Biochemist: Which surface does this 84-residue minibinder cover on its target, a eukaryotic DNA helicase Pif1-like 2B domain-containing protein?

The target sequence: MPGNETVYKAVDMIMSEDPQDQLTFPEEFLNSLTPTGLPPYELKLKIGCIIMLLRNLAPSKGLCNGTRLIITKLQQNIIQAKSIDGTKTFLIPRIPLIPSQTNMPFKFKRLQFPIRFAFSMTINKSQGQTF

The starting binder: MIDKQDLLEDLVDFFGDDFKVIKLDYEIIDGEEVFTKMTIEFPSGEKLTMDDKAKDGENPFIIEKVKDEEKYEAFKEFYEKKNQ

Computed backbone of the complex, before any changes:
């Protein structure tokens, strides 16, 4: 039993005016794509999960691309999260995301929370572990 | 420039969490992406656009397809009062 897990599905839309592209690349195909820098189509999140932000939402408040956060509340279209040190709370909405680089002949837009699960993102002092 | 976190907090406070951000425009400022225009869609299909580039003294909110004008005017008033 996954208890307290919330599943958030993205909405994908092709960005082509060519009707043939819409037939060739249906939504189900877009859903399967995992472009670098985009969140997955399906996010499975729990309160207490450590996540990493994928976009600059409020740099002046420390909410930058690469920022790690701890989920505190999972709402329908808003995720509430706190800084790792617990001193700041942030709201994260779904936003439209476009892959910056792709080897495909088209672009698409993914409406999803700009985050990824950061499971083992512990402090990486062990990469200098020869000490 | 409008603080997007304060705006999101105000939107959630006033409308709950039923809205979606359907459009974002951004600029690169000092090497960072900064969102300058945001369009929000409510479950009704009504849309609210916030524009950071609105001129001084102009309302930064543009309302599209408004069926409940009083509700959206109340939000603009709520937002201005809270962020004065």
């Amino acid at each position: 039993m996954p208890g307290n897990e919330t599943v958030y599905k993205a909405v994908d839309m092709i960005m082509s005016e060519d009707p043939q592209d819409q037939l060739t690349f249906p939504e189900e195909f877009l859903n399967s794509l995992t472009p670098t820098g985009l969140p997955p189509y399906e996010l499975k999140l729990k309160i207490g999960c450590i996540i990493m932000l994928l976009r600059n939402l409020a740099p002046s408040k420390g909410l930058c691309n690469g920022t790690r956060l701890i989920i505190t509340k999972l709402q329908q279209n808003i995720i509430q999260a706190k800084s790792i040190d617990g001193t700041k709370t942030f709201l994260i909405p779904r936003i439209p995301l476009i892959p910056s680089q792709t080897n495909m002949p088209f672009k698409f837009k993914r409406l999803q929370f700009p985050i990824r699960f950061a499971f083992s993102m512990t402090i990486n002092k062990s990469q200098g572990q020869t000490f | 420039m409008i603080d997007k976190q304060d705006l999101l907090e105000d939107l959630v406070d006033f409308f709950g969490d039923d809205f979606k951000v359907i459009k974002l425009d951004y600029e690169i400022i000092d090497g960072e992406e900064v969102f300058t225009k945001m369009t929000i869609e409510f479950p009704s299909g009504e849309k609210l656009t916030m524009d950071d580039k609105a001129k001084d003294g102009e309302n930064p909110f543009i309302i599209e397809k408004v069926k409940d004008e009083e509700k959206y005017e109340a939000f603009k008033e709520f937002y201005e009062k809270k962020n004065q």

Structural biologist: A patch of strands, with the target's hydrophobic Ile78, Leu91, Pro93 and Ile95, flanked by loops bearing Asn56, Lys61 and Asn77. Every structure and outcome here is computed, not measured. Each variant is compared with the template, the best binder so far, and all swaps are in the binder.

Biochemist: Can phenylalanine 19 to histidine, glutamate 32 to glutamine and phenylalanine 35 to tyrosine be regarded as beneficial?

Structural biologist: No, predicted binding falls sharply, with no reliable placement. In the template, Phe19 rests on target Ile78 and Phe35 on target Leu57, while Glu32 only grazes the target. More polar rings may suit those greasy partners poorly.

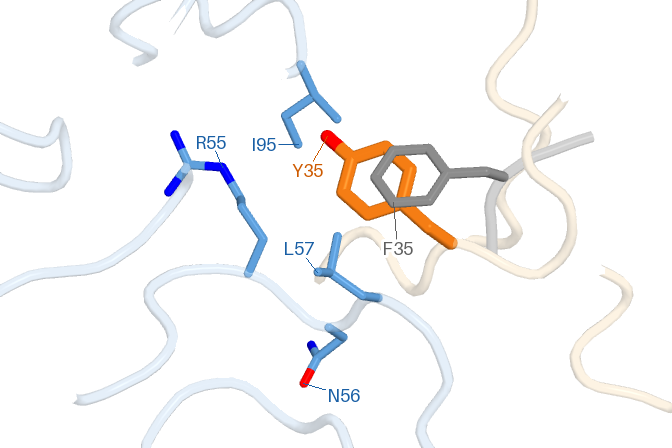
Phenylalanine 35 to tyrosine near target Leu57 and Ile95, with the old side chain gray, the new one orange and target residues blue. Throughout, dashed lines are the polar contacts of just the one model drawn; the text counts only contacts that most of the models share.

Biochemist: Should I expect aspartate 3 to glutamate, lysine 23 to leucine and glutamate 33 to glycine to boost binding?

Structural biologist: No, expect a decline, and an uncertain pose. Asp3 forms a salt bridge with target Lys61; the other two are peripheral. A longer acid might misplace the charge, or glycine might loosen the binder's second strand.

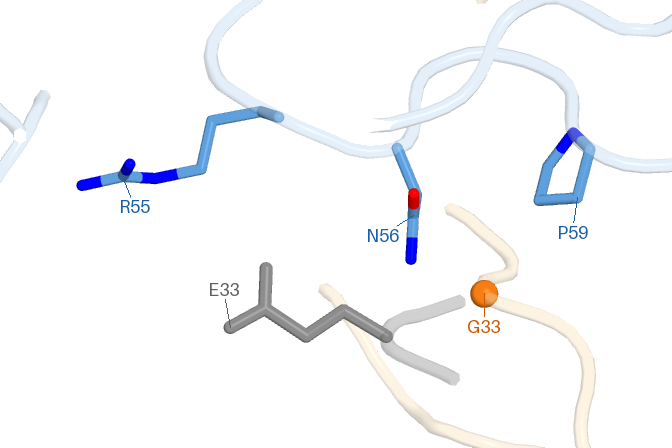
Glutamate 33 to glycine, overlaid on the template's pose near target Asn56 and Pro59.

Biochemist: How would you label lysine 20 to isoleucine, leucine 24 to tryptophan and isoleucine 62 to serine?

Structural biologist: Beneficial, by prediction, so this becomes the template. Ile20 leans on target Asn77, which lysine only brushed, and Phe19's backbone gains a hydrogen bond to that residue. Trp24 keeps target Ile95 and trades Pro96 for Leu57. Position 62 has no lasting contact. The credit can't be divided.

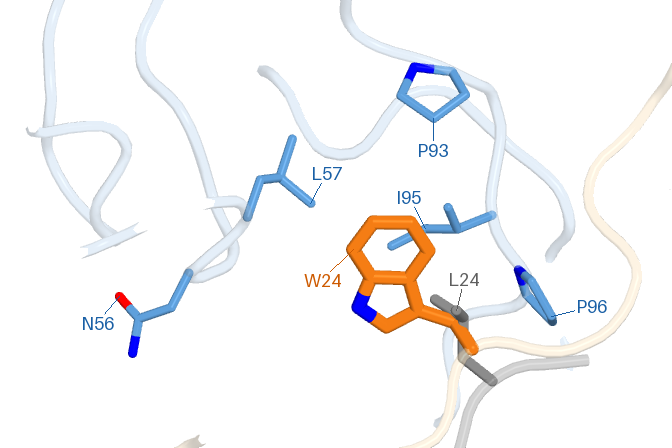
Leucine 24 to tryptophan beside target Leu57, Ile95 and Pro96.

Biochemist: Are aspartate 17 to glycine, phenylalanine 19 to tyrosine and valine 21 to serine helpful?

Structural biologist: No, they are predicted to be very harmful, leaving no trustworthy pose. Glycine removes the side chain that meets target Gln75, tyrosine brings a hydroxyl toward target Ile78, and serine replaces a hydrophobic contact with target Pro93 and Ile95. Any could matter.

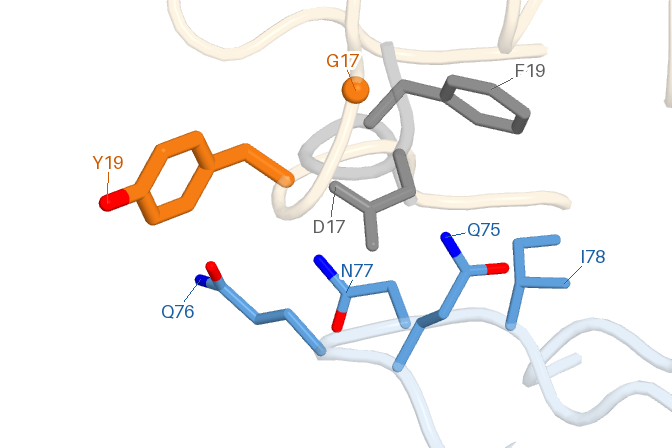
Aspartate 17 to glycine and phenylalanine 19 to tyrosine, overlaid on the template's pose near target Gln75 and Ile78.

Biochemist: Would valine 12 to aspartate, phenylalanine 19 to methionine and glutamate 33 to aspartate strengthen binding?

Structural biologist: No, expect a steep decline, with no convincing complex. Val12 and Phe19 both cover target Ile78, so a charge and a flexible chain may spoil that nonpolar cluster. Glu33 is only at the rim.

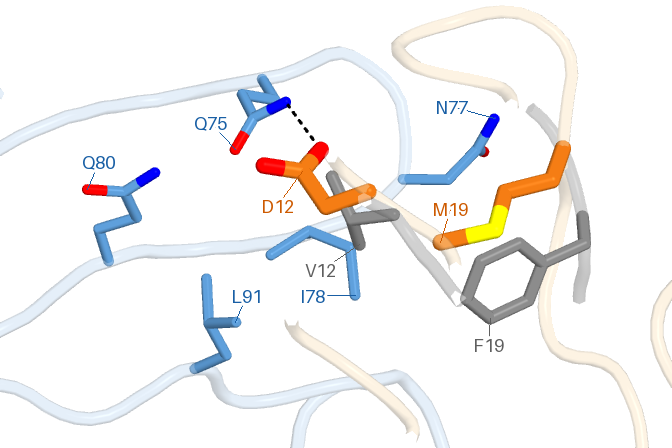
Valine 12 to aspartate and phenylalanine 19 to methionine around target Ile78.

Biochemist: What's the verdict on aspartate 3 to tryptophan, leucine 8 to valine and isoleucine 22 to glutamine?

Structural biologist: Strongly detrimental in the model, which can't place the binder confidently. Tryptophan cannot pair with target Lys61 as the acid does, and valine may be too short to reach target Leu91 and Pro93 from the first helix. Ile22 contributes little contact.

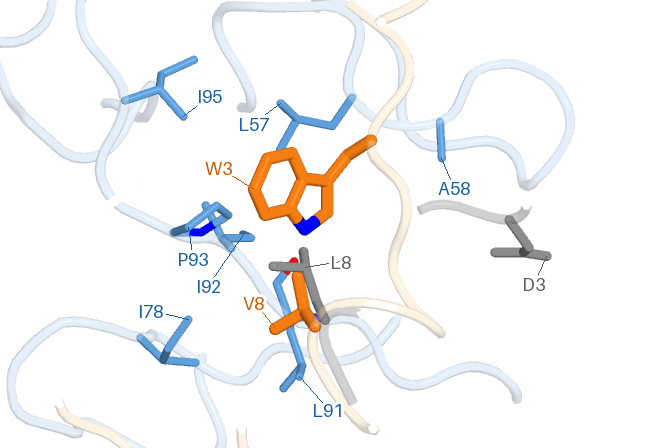
Aspartate 3 to tryptophan and leucine 8 to valine, overlaid on the template's pose near target Leu91 and Pro93.

Biochemist: Can glutamine 5 to isoleucine, leucine 8 to tyrosine and valine 21 to tryptophan count as an improvement?

Structural biologist: No, predicted binding is far weaker and the pose unresolved. Gln5 lies against target Lys61 and Phe90 and hydrogen-bonds to the target's Leu91 backbone, which isoleucine's side chain cannot do. Two large rings may also crowd target Pro93, where Leu8 and Val21 converge.

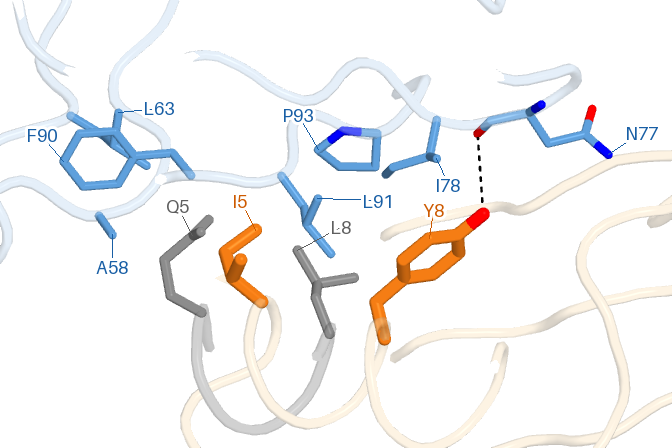
Glutamine 5 to isoleucine and leucine 8 to tyrosine near target Phe90, Leu91 and Pro93.

Biochemist: Should I expect a boost from glutamine 5 to histidine, valine 21 to leucine and lysine 23 to glutamate?

Structural biologist: No, expect essentially no change, so the template stays. His5 preserves glutamine's contacts, hydrogen bond included, and adds target Ala58. Leu21 still covers target Pro93 and Ile95, position 23 remains marginal, and Val12 picks up target Leu91. The essential chemistry seems conserved.

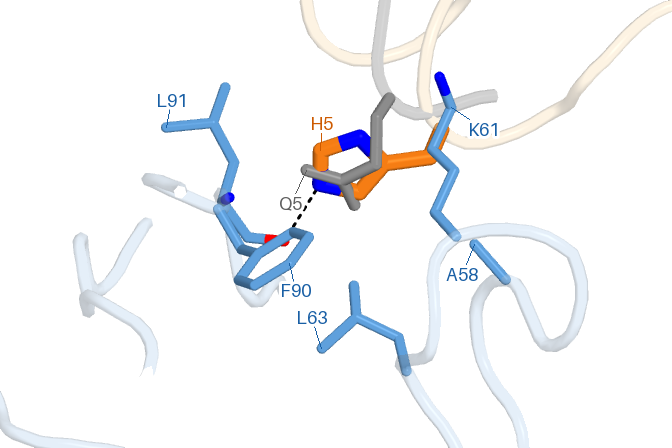
Glutamine 5 to histidine among target Ala58, Lys61, Phe90 and Leu91.

Biochemist: Beneficial, detrimental or neutral: glutamine 5 to glutamate with phenylalanine 19 to asparagine?

Structural biologist: Predicted to be severely detrimental, without a dependable pose. Unlike glutamine or histidine, charged glutamate has no side-chain hydrogen to donate to the target's Leu91 backbone. Asparagine, meanwhile, is probably a poor cover for target Ile78.

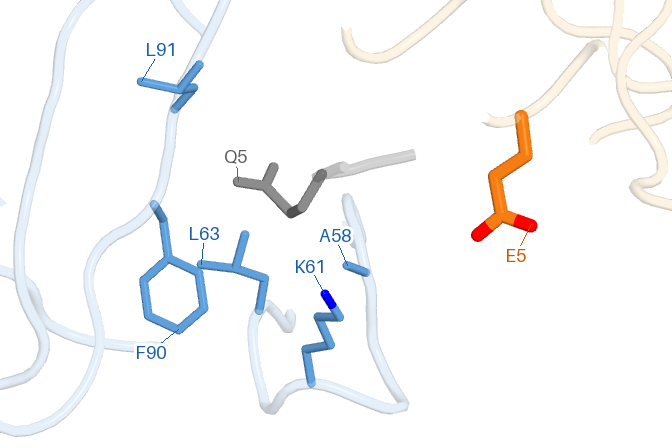
Glutamine 5 to glutamate, overlaid on the template's pose near target Lys61 and Leu91.

Biochemist: Do aspartate 3 to tyrosine, leucine 8 to valine and glutamate 33 to alanine help?

Structural biologist: No, modelled binding drops heavily, and the placement is unreliable. This again removes the charge facing target Lys61 and shortens the side chain on target Leu91 and Pro93, so those effects remain entangled, along with the trimming of position 33.

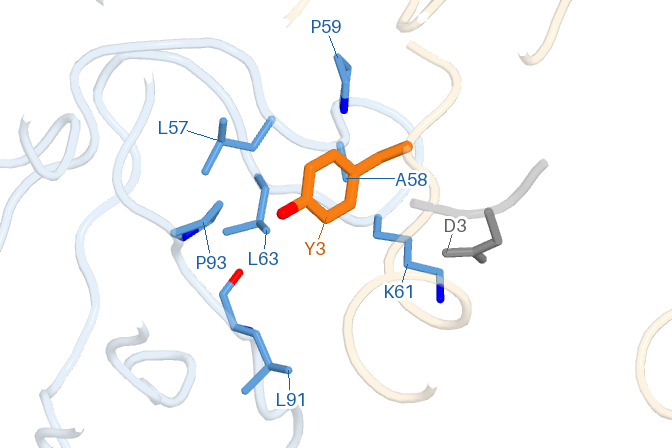
Aspartate 3 to tyrosine, overlaid on the template's pose near target Lys61.

Biochemist: Is a gain likely from valine 12 to leucine, phenylalanine 42 to isoleucine and lysine 76 to isoleucine?

Structural biologist: Yes, a gain is predicted, and this becomes the template. Position 12 moves from target Ile78 to Leu91, perhaps through leucine's longer reach. Asp17 gains a hydrogen bond to the target's Asn77 backbone, while Ile20 loses its packing on that residue. Positions 42 and 76 make no steady contact but could act through the fold.

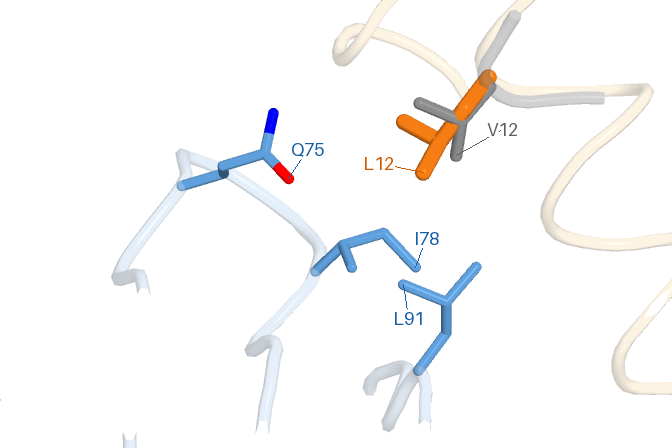
Valine 12 to leucine near target Ile78 and Leu91.

Biochemist: Which label fits glutamine 5 to asparagine with leucine 8 to methionine?

Structural biologist: Markedly detrimental, by prediction. The shorter Asn5 keeps the hydrogen bond and target Phe90 but loses target Lys61. Met8 touches the same residues as leucine. That small difference hardly explains so large a drop.

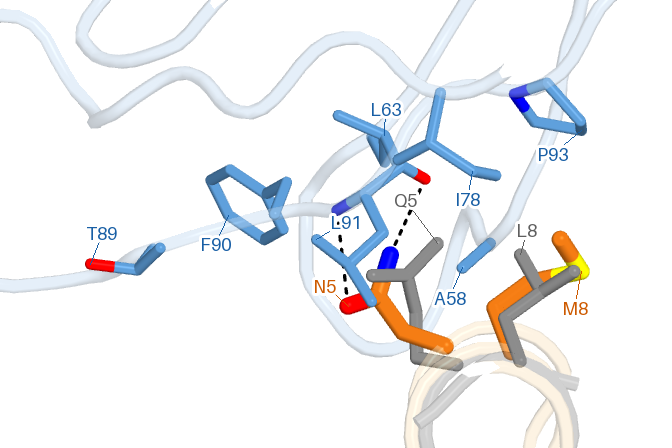
Glutamine 5 to asparagine and leucine 8 to methionine near target Phe90, Leu91 and Pro93.

Biochemist: Are leucine 12 to methionine, phenylalanine 19 to arginine and isoleucine 20 to leucine beneficial?

Structural biologist: No, predicted binding is far poorer, with no settled pose. The swaps at 12, on target Leu91, and at the marginal position 20 are conservative. Arginine's charge against target Ile78 is the likelier trouble, though it isn't tested alone.

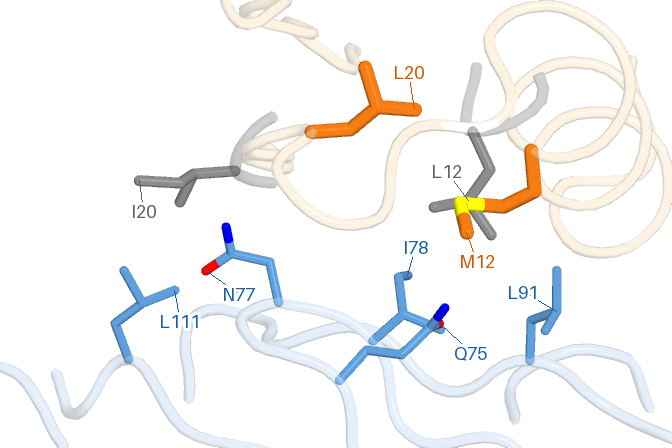
Leucine 12 to methionine and isoleucine 20 to leucine near target Asn77, Leu91 and Leu111.

Biochemist: Should leucine 8 to tyrosine, glutamate 9 to leucine and aspartate 18 to tyrosine improve binding?

Structural biologist: No, expect a large decline. Yet Tyr8 retains target Leu91 and Pro93, Leu9 retains Leu91, Tyr18 settles against target Gln76, and Ile20 regains target Asn77. The contacts don't account for the loss; touching more need not mean fitting better.

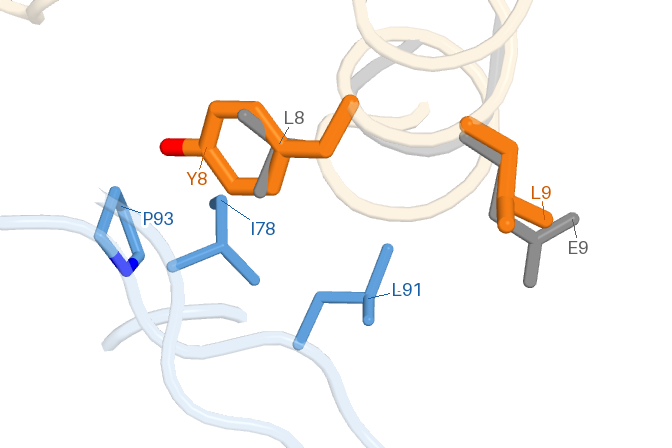
Leucine 8 to tyrosine and glutamate 9 to leucine beside target Leu91 and Pro93.

Biochemist: How do you rate aspartate 3 to isoleucine, aspartate 17 to glycine and phenylalanine 35 to isoleucine?

Structural biologist: Detrimental in the model. The salt bridge to target Lys61 goes, as do Asp17's hydrogen bonds to target Gln76 and Asn77 and Phe35's current contact with target Asn56. Ile20 regains Asn77, but Gln5, Val21 and Trp24 each lose a partner, suggesting a general loosening.

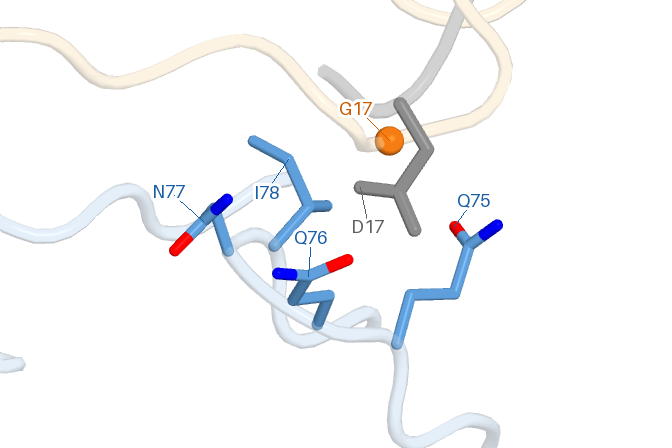
Aspartate 17 to glycine beside target Gln75, Gln76 and Asn77.

Biochemist: Can glutamine 5 to asparagine with glutamate 33 to leucine be considered favorable?

Structural biologist: No, predicted binding is weaker. Leu33 now nestles against target Asn56 and Pro59. Asn5 keeps its hydrogen bond and adds packing on target Leu91, but again misses Lys61, hinting that length matters there.

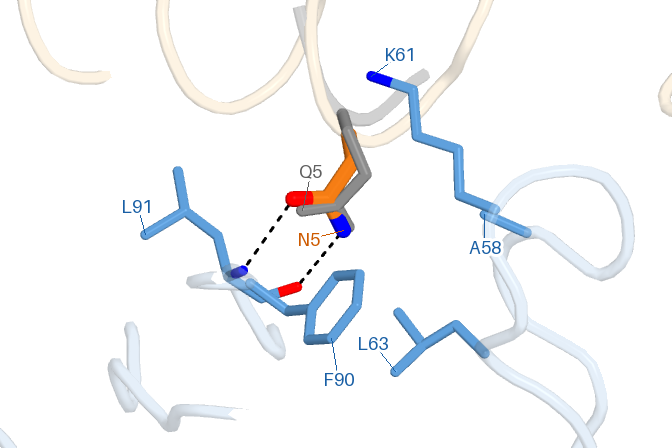
Glutamine 5 to asparagine near target Lys61, Phe90 and Leu91.

Biochemist: Would you expect a boost from phenylalanine 19 to arginine, valine 21 to glutamine and glutamate 33 to glutamine?

Structural biologist: No, expect a severe decline, with no credible pose. Two hydrophobic side chains, covering target Ile78, Pro93 and Ile95, turn polar, and burying them would probably be costly. Glu33 only skims target Asn56.

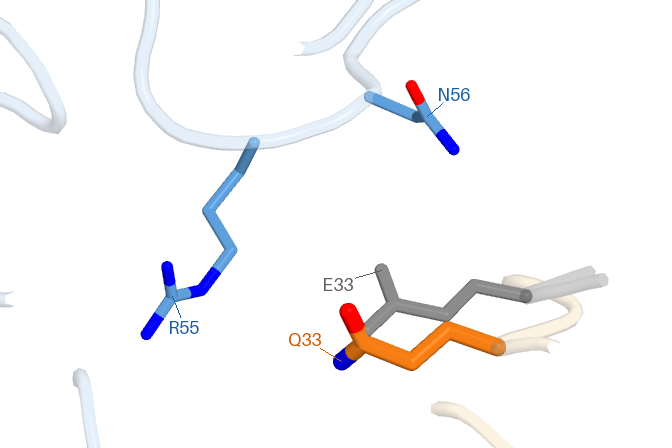
Glutamate 33 to glutamine, overlaid on the template's pose near target Arg55 and Asn56.

Biochemist: And your label for tryptophan 24 to leucine with isoleucine 28 to glutamate?

Structural biologist: Strongly beneficial, by prediction, making this the new template. Leu24 keeps target Ile95 and gives up Leu57, while position 28 has no stable contact either way. Tyr26 now packs against target Asn56 and hydrogen-bonds to its backbone, and Ile20 meets target Leu111. Removing the bulky ring may let the first strand settle, though Glu28 could contribute. So the earlier gain with tryptophan need not have come from it.

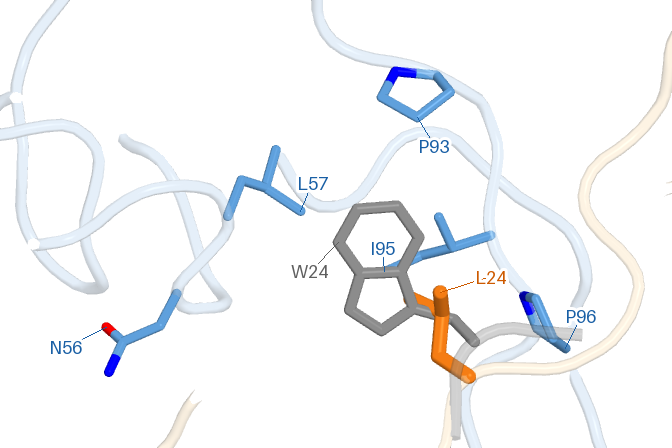
Tryptophan 24 to leucine near target Asn56, Leu57 and Ile95.

Biochemist: Which design is best overall?

Structural biologist: That one, with a confidently modelled interface and far better predicted binding than the start. It carries Leu12, Ile20, Glu28, Ile42, Ser62 and Ile76, with the original Leu24 restored.

Its sequence: MIDKQDLLEDLLDFFGDDFIVIKLDYEEIDGEEVFTKMTIEIPSGEKLTMDDKAKDGENPFSIEKVKDEEKYEAFIEFYEKKNQ

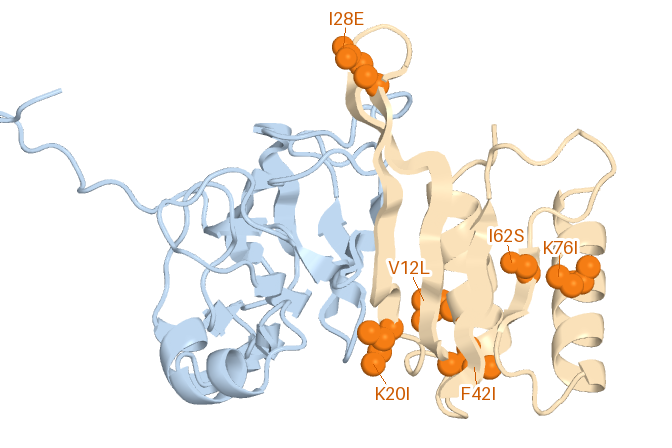
The final complex, with the target pale blue, the binder pale orange and side chains that differ from the start as orange spheres.

Biochemist: What does this target want from a binder?

Structural biologist: The predictions favor a closely fitted hydrophobic center: Leu8 on target Leu91 and Pro93, Phe19 on target Ile78, valine or leucine at 21 on target Pro93 and Ile95, and Leu24 on Ile95. Ile20 and Phe35 extend it to target Leu111 and Leu57.

Around that they favor polar anchors: Asp3 pairing with target Lys61, glutamine or histidine at 5 reaching both Lys61 and the target's Leu91 backbone, Asp17 bonding to the target's Gln76 and Asn77, and Tyr26 to the backbone of target Asn56.

Since swaps always come in groups, the cautions are inferences. The predictions argue against replacing Phe19 or Leu8, even with similar residues, putting polar groups at 12 or 21, crowding 21 or 24 with tryptophan, shortening Gln5, and giving up either aspartate anchor.